Interviewer: The target is a nucleoside deaminase from Thermoplasmata: MADDRELLEMAVQEALDGIRAGDGGPFGCVIAKDGVIIAKGHNRVLIDKDPTAHGEVVAIRRACDALGTIDLSDCTLYTSAEPCPMCRAAICWAKIGKVFYAASMKDVDELLGFKDLTMAESLVRGEDIVASEQMDVDGKLLPLQEYKSMQGTIY

The starting minibinder is: QGLVEEASRYFIELMSRADVILFQLRKRGSTPEVEALARESRALERDLLDFGRDYRRARRAGRLDEAAAARRLRELRRRFQRLLRRVRAEARR

Predicted starting complex, target first:
């Protein structure tokens, strides 16, 4: 069984393996349950042409697939760098119980210029990054009403 | 639970053991032999993920060939067990 420090170091190694393969930026992630590795992932943004393929998102998808569930509440996530706002939301939706990270957003910004910290600060202040507008279209409630009438699972 | 869910638990344990030992070996000084084992481990991990997706897709579509799935899974198990033995042997050197 690996401890938290070792699992975090393995997330850092996953980041190294990812950049050496040319898959994406230098970000790696390990998800474990009781010291047992459930899944690993690293940034695949460049290789997959997927701006959401961060190490945490890749690892969460793999862990859910491996366990056959959307609920990772018994898992701990180890990531080589502090999760950006997108990944933090994904972690919350997965119900992950604990997160350890190595490099801070500040470290990433200072060394590489990825602007995760700037984006995170804007979102906290309630600033609109992308304009959005509600439109009152016919049938806007129909999918919600149908899901309710079929007793759809709430998660 | 089905055949794949039970086997997935076994593979999770096997993969986790191999991953930890490989990490420790690479930390001591990565050799061509250790890096080859790490690449092999990653390839097997990918094959297992592919199997899981194929299995669930076939099951949802009502086209699951259970015997073929079981054979594929046994072969993956043998490959992982062989890899773990080689990784452990390397760790003892």
């Amino acid at each position: 069984m690996a401890d938290d420090r070792e699992l975090l170091e393995m997330a850092v190694q996953e980041a190294l393996d990812g950049i050496r393969a040319g898959d994406g930026g230098p970000f790696g992630c390990v998800i474990a349950k009781d010291g047992v590795i459930i899944a690993k992932g690293h940034n695949r943004v460049l290789i997959d042409k997927d701006p959401t393929a961060h190490g945490e998102v890749v690892a969460i998808r793999r862990a859910c697939d491996a366990l056959g569930t959307i609920d990772l509440s018994d898992c701990t996530l180890y990531t080589s760098a502090e999760p950006c706002p997108m990944c933090r939301a994904a972690i919350c939706w997965a119900k992950i119980g604990k997160v350890f990270y190595a490099a801070s957003m500040k470290d990433v910004d200072e060394l590489l210029g990825f602007k995760d910290l700037t984006m995170a600060e804007s979102l906290v202040r309630g600033e609109d990054i992308v304009a959005s507008e509600q439109m009152d279209v016919d049938g806007k409630l129909l999918p919600l009403q149908e899901y309710k009438s079929m007793q759809g699972t709430i998660y | 639970q089905g055949l794949v869910e039970e086997a997935s638990r076994y593979f999770i344990e096997l993969m986790s053991r191999a991953d930890v030992i490989l990490f420790q070996l690479r930390k001591r000084g990565s050799t061509p032999e250790v890096e080859a084992l790490a690449r092999e481990s990653r390839a097997l991990e990918r094959d297992l993920l592919d199997f899981g997706r194929d299995y669930r897709r076939a099951r949802r579509a009502g086209r699951l060939d259970e015997a073929a799935a079981a054979r594929r899974l046994r072969e993956l198990r043998r490959r992982f067990q062989r890899l773990l033995r080689r990784v452990r042997a390397e760790a003892r050197r």

Designer: Every structure and effect on binding here is a computed prediction, not a measurement.

Interviewer: What does D19Q+Q24K do in the binder's first helix?

Designer: Predicted binding is essentially unchanged. Binder position 19 loses its salt bridge to target Lys40, while position 24 trades a hydrogen bond to target Glu6 for a salt bridge. The effects may cancel, and the starting design remains the baseline.

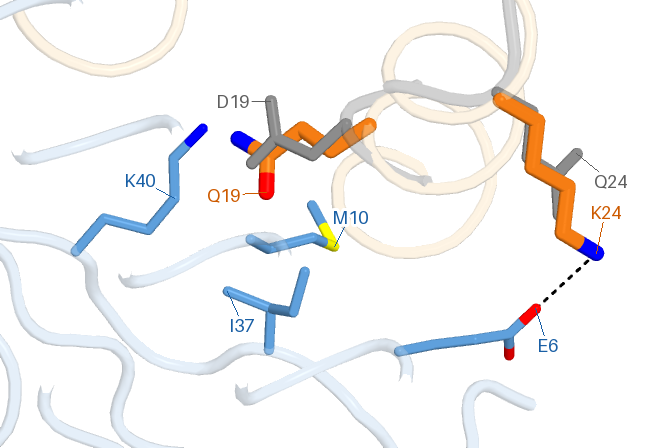
D19Q+Q24K near target Glu6, Met10, Ile37 and Lys40, with old side chains gray, new ones orange and target residues blue. Each close-up shows one of several predicted models, with close polar atoms joined by dashes; the text follows the consensus of the predictions, so the two can differ.

Interviewer: And R26N, further along that helix?

Designer: Predicted binding is reduced. Binder Arg26 rests against target Gln13 and pairs with Asp17. The shorter, neutral asparagine only grazes Gln13, suggesting that reach and charge matter here.

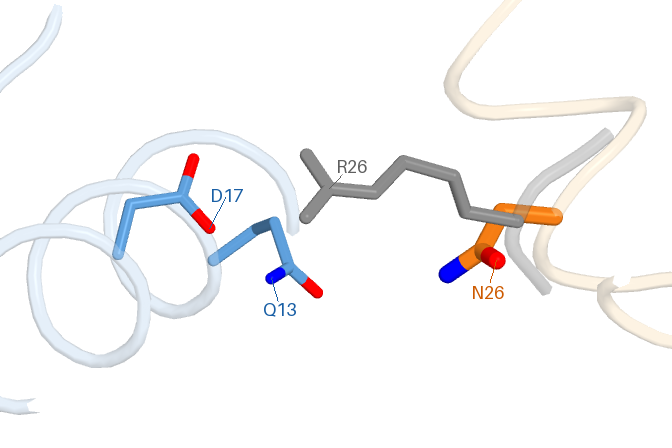
R26N beside target Gln13 and Asp17.

Interviewer: What about F23I+R56M?

Designer: This variant is expected to be a much weaker binder. In the baseline, binder Phe23 lies across target Glu6, Glu9, Met10 and Gln13, while Arg56, on the binder's second helix, bonds to target Asp65 through both side chain and backbone. The variant cannot be placed reliably, and neither swap can be blamed alone.

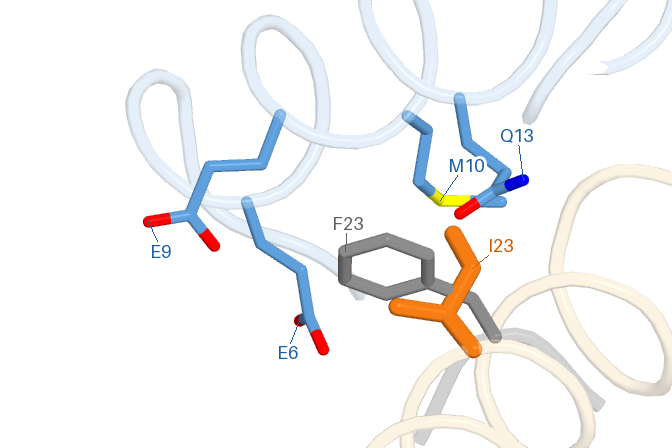
F23I overlaid on the baseline's pose, with target Glu6, Glu9, Met10 and Gln13.

Interviewer: How does R26N+R56Y fare?

Designer: Predicted binding is sharply reduced. The binder loses both arginines' salt bridges, to target Asp17 and Asp65, and the tyrosine only brushes Asp65. The drop exceeds that of R26N alone, so replacing Arg56 probably adds a cost.

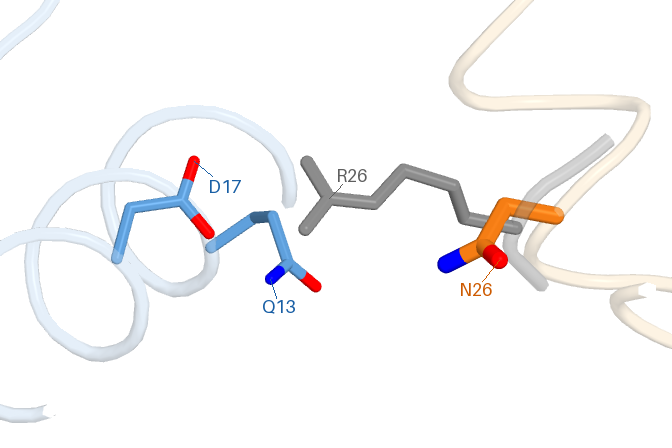
R26N with target Gln13 and Asp17.

Interviewer: And S8M+F23K?

Designer: A far weaker binder is expected, with no dependable placement on the target. Binder Ser8 only skims target Ala66, so losing the broad Phe23 ring seems the likelier cause, though the swaps are not separated.

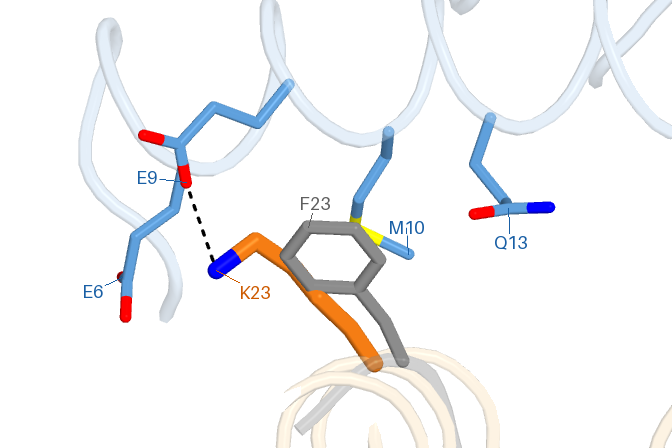
F23K with target Glu6, Glu9, Met10 and Gln13.

Interviewer: What happens with Q24R?

Designer: Predicted binding is improved, and this becomes the baseline. Where glutamine offers a hydrogen bond, arginine both lies against target Glu6 and forms a salt bridge with it. The earlier lysine makes only the bridge, so the added packing may matter.

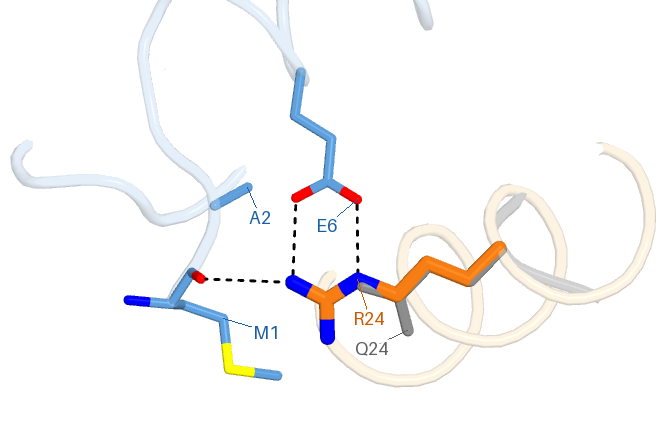
Q24R near target Met1, Ala2 and Glu6.

Interviewer: What does M15L+R59A do from there?

Designer: It leaves predicted binding about level. Neither position holds a contact, before or after. Elsewhere, binder Arg53 gains a salt bridge to target Asp65, while binder Glu45 loses one to target Lys40.

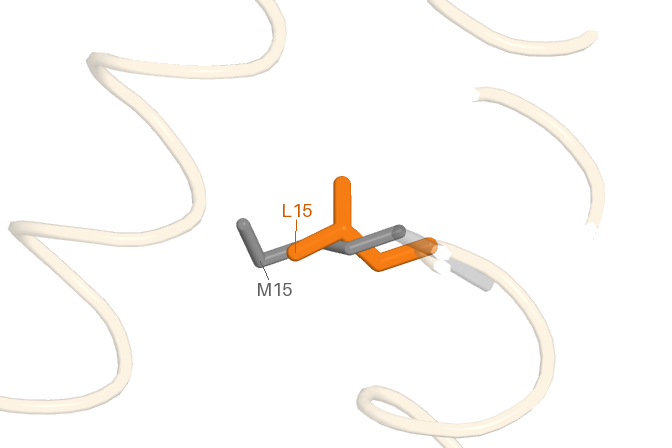
M15L, with no target residue near enough to draw.

Interviewer: And M15L alone?

Designer: Predicted binding is again unchanged, and the baseline stays. Leucine makes no lasting contact and the same salt bridges are traded, which suggests R59A matters little.

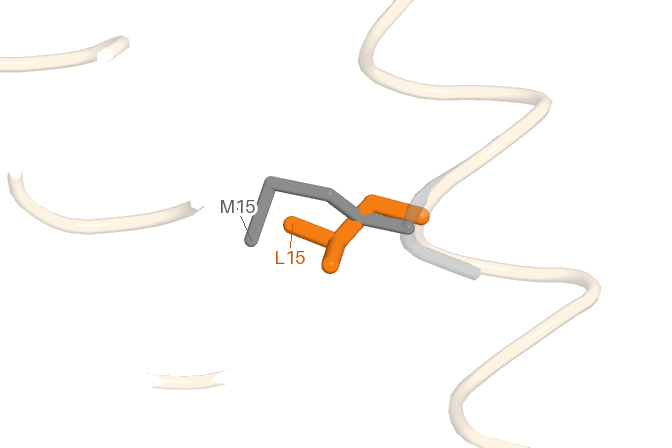
M15L, with no target residue in range.

Interviewer: What about F11G, in the first helix?

Designer: The variant is expected to bind about as well, and is not kept. Neither the ring nor glycine engages the target, which may explain the tolerance.

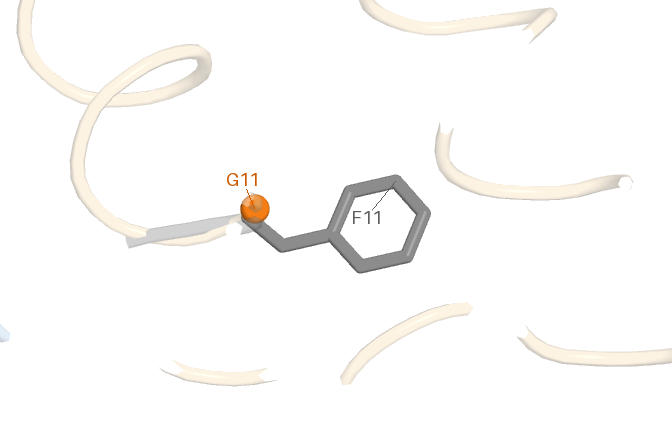
F11G, with no target residue close by.

Interviewer: And R42A, in the second helix?

Designer: Predicted binding holds steady, so the baseline stands. Alanine gives up packing and a salt bridge with target Asp17. Binder Arg26 still pairs with that aspartate, perhaps making Arg42 dispensable.

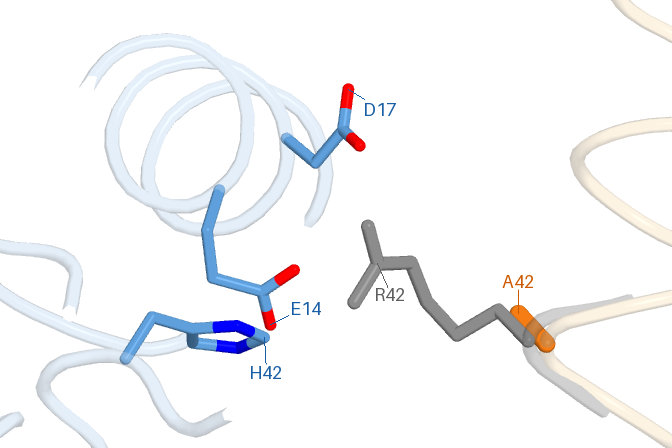
R42A near target Glu14, Asp17 and His42.

Interviewer: How about R26K+R56H?

Designer: That is expected to be a weaker binder. Lysine keeps the charge but misses target Asp17 and scarcely reaches Gln13, while histidine loses the bridge to target Asp65. Either loss could be responsible.

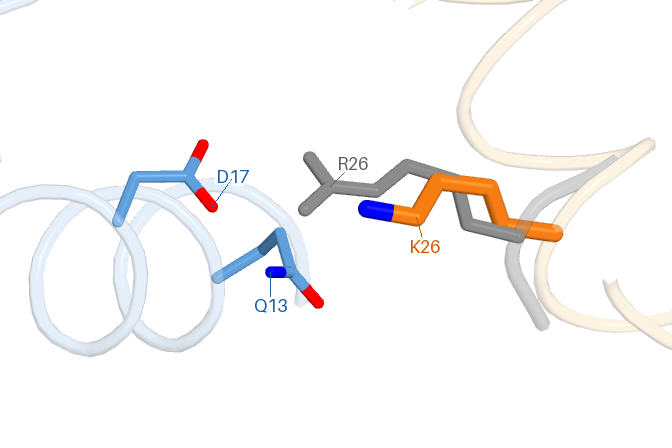
R26K beside target Gln13 and Asp17.

Interviewer: What does S8A+L49R give?

Designer: Improved predicted binding, and both swaps join the baseline. Binder Ala8 loses serine's faint touch on target Ala66. On the binder's second helix, Arg49 leans on target Arg62 as leucine does, but brings like charges together. These contacts do not explain the gain.

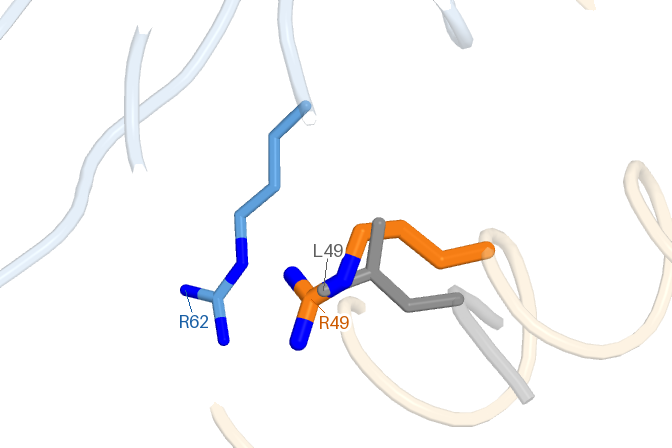
L49R beside target Arg62.

Interviewer: And R24Q+R49L, restoring two starting residues?

Designer: Predicted binding is greatly reduced. Binder Gln24 has just a hydrogen bond to target Glu6, and binder Leu49 still meets target Arg62. The result fits the earlier benefit of Arg24 and hints that Arg49 helps too.

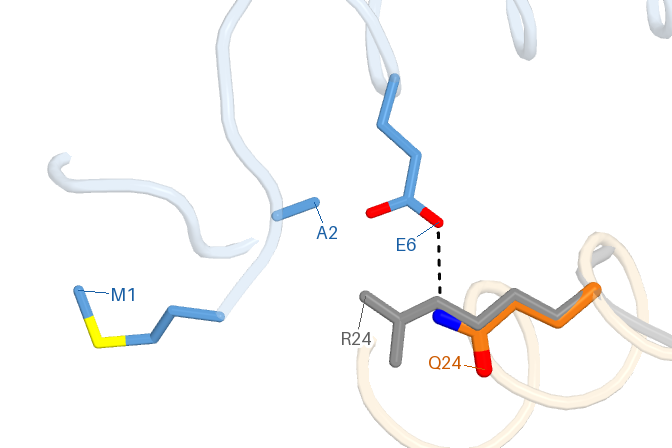
R24Q near target Met1, Ala2 and Glu6.

Interviewer: What about V20L+F23N?

Designer: A weaker binder is predicted. Binder Leu20 adds target Ile37 to valine's contacts, but binder Asn23 retains only target Met10, losing Glu6, Glu9 and Gln13. The small polar side chain probably covers too little of this target helix.

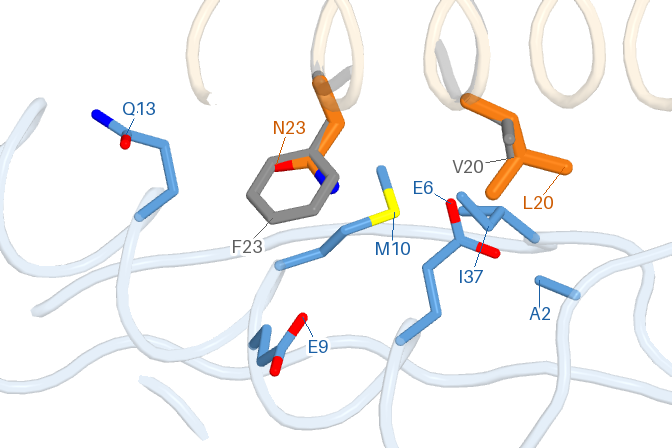
V20L+F23N among target Ala2, Glu6, Glu9, Met10, Gln13 and Ile37.

Interviewer: How does R24A+E45M turn out?

Designer: Predicted binding is reduced. Salt bridges to target Glu6 and Lys40 disappear, and neither replacement holds a contact. Binder Val20 also leaves target Ala2 and Met10, so several losses may contribute.

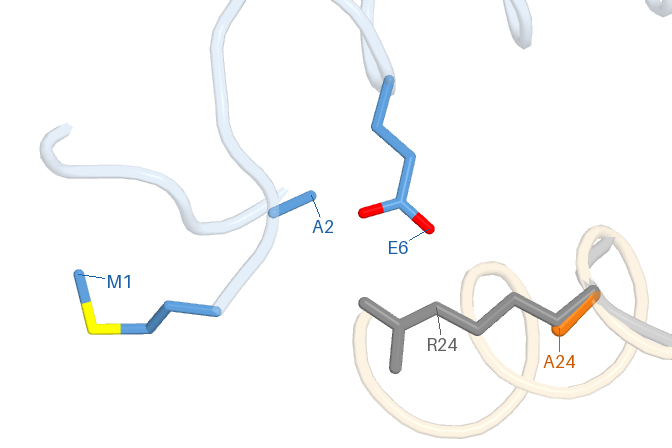
R24A near target Met1, Ala2 and Glu6.

Interviewer: And V4T+F11G?

Designer: This is expected to be a stronger binder and becomes the baseline. Neither position engages the target, before or after, but their helix seems to settle differently. Binder Ala8 now meets target Ala66, and binder Met15 meets target Ile37 and Ala39, while binder Ile12 and Ser16 shed some packing. F11G alone is neutral on an earlier baseline, so the gain may come from V4T or from the combination.

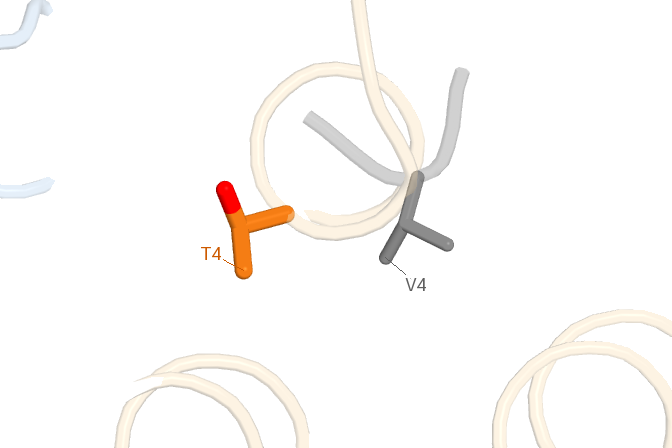
V4T, with the old binder overlaid on the new pose and no target residue in range.

Interviewer: What does F23H+R56K do?

Designer: Predicted binding is about unchanged, and neither swap is kept. Binder His23 lies against target Glu9 and Met10 and hydrogen-bonds to Glu9, while binder Lys56 preserves the bridge to target Asp65. Keeping a ring and a charge may suffice, even though binder Arg26 loses its bridge to target Asp17.

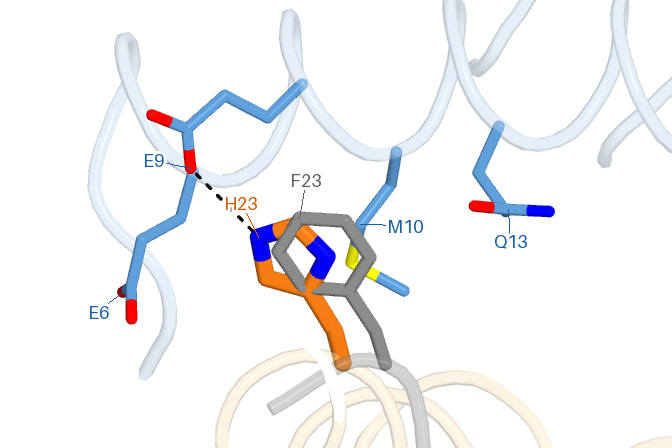
F23H with target Glu6, Glu9, Met10 and Gln13.

Interviewer: And R26Y+R42S?

Designer: It reduces predicted binding. Tyrosine still rests on target Gln13, but neither binder position now pairs with target Asp17. Since R42A alone is tolerated, the likely cost is losing Arg26, or both partners at once.

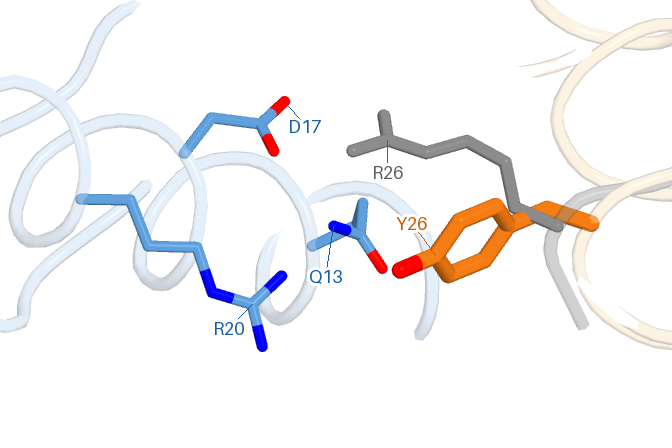
R26Y near target Gln13, Asp17 and Arg20.

Interviewer: Which design is best overall?

Designer: The one carrying V4T+S8A+F11G+Q24R+L49R, which has a confidently modelled interface and is expected to be a much stronger binder than the start: QGLTEEAARYGIELMSRADVILFRLRKRGSTPEVEALARESRALERDLRDFGRDYRRARRAGRLDEAAAARRLRELRRRFQRLLRRVRAEARR

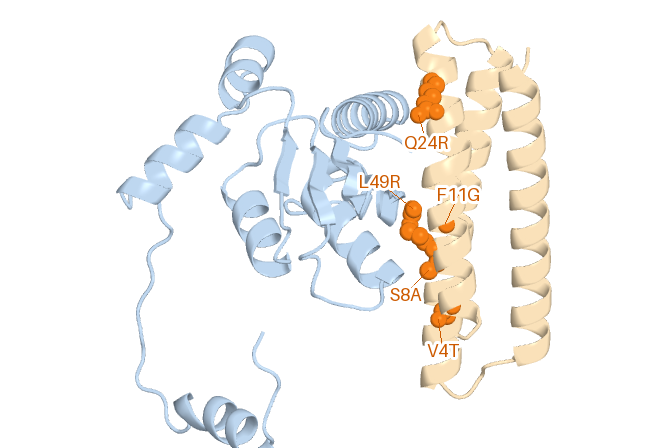
The final complex, with the target pale blue, the binder pale orange and changed side chains as orange spheres.

Interviewer: So what does this target want from a binder?

Designer: The predictions favor a ring at binder position 23, phenylalanine or possibly histidine, over target Met10. Around it they favor long, positive side chains facing the acidic target helix: binder Arg24, Lys27 and Arg26 pair with target Glu6, Glu9 and Asp17 respectively. Arginine or lysine at binder position 56 serves target Asp65.

Along the target strand from Ile37 to Lys40, the best model uses the binder's hydrophobic Ile12 and Met15, a hydrogen bond from Ser16 to the target backbone and a salt bridge from Asp19, though their individual worth is unsettled. The swaps at binder positions 4, 8, 11 and 49 are favored in pairs, for unclear reasons.

The predictions argue against giving up the ring at 23, replacing arginine at 26, or removing the positive charge at 24 or 56, although much of that evidence comes from paired swaps.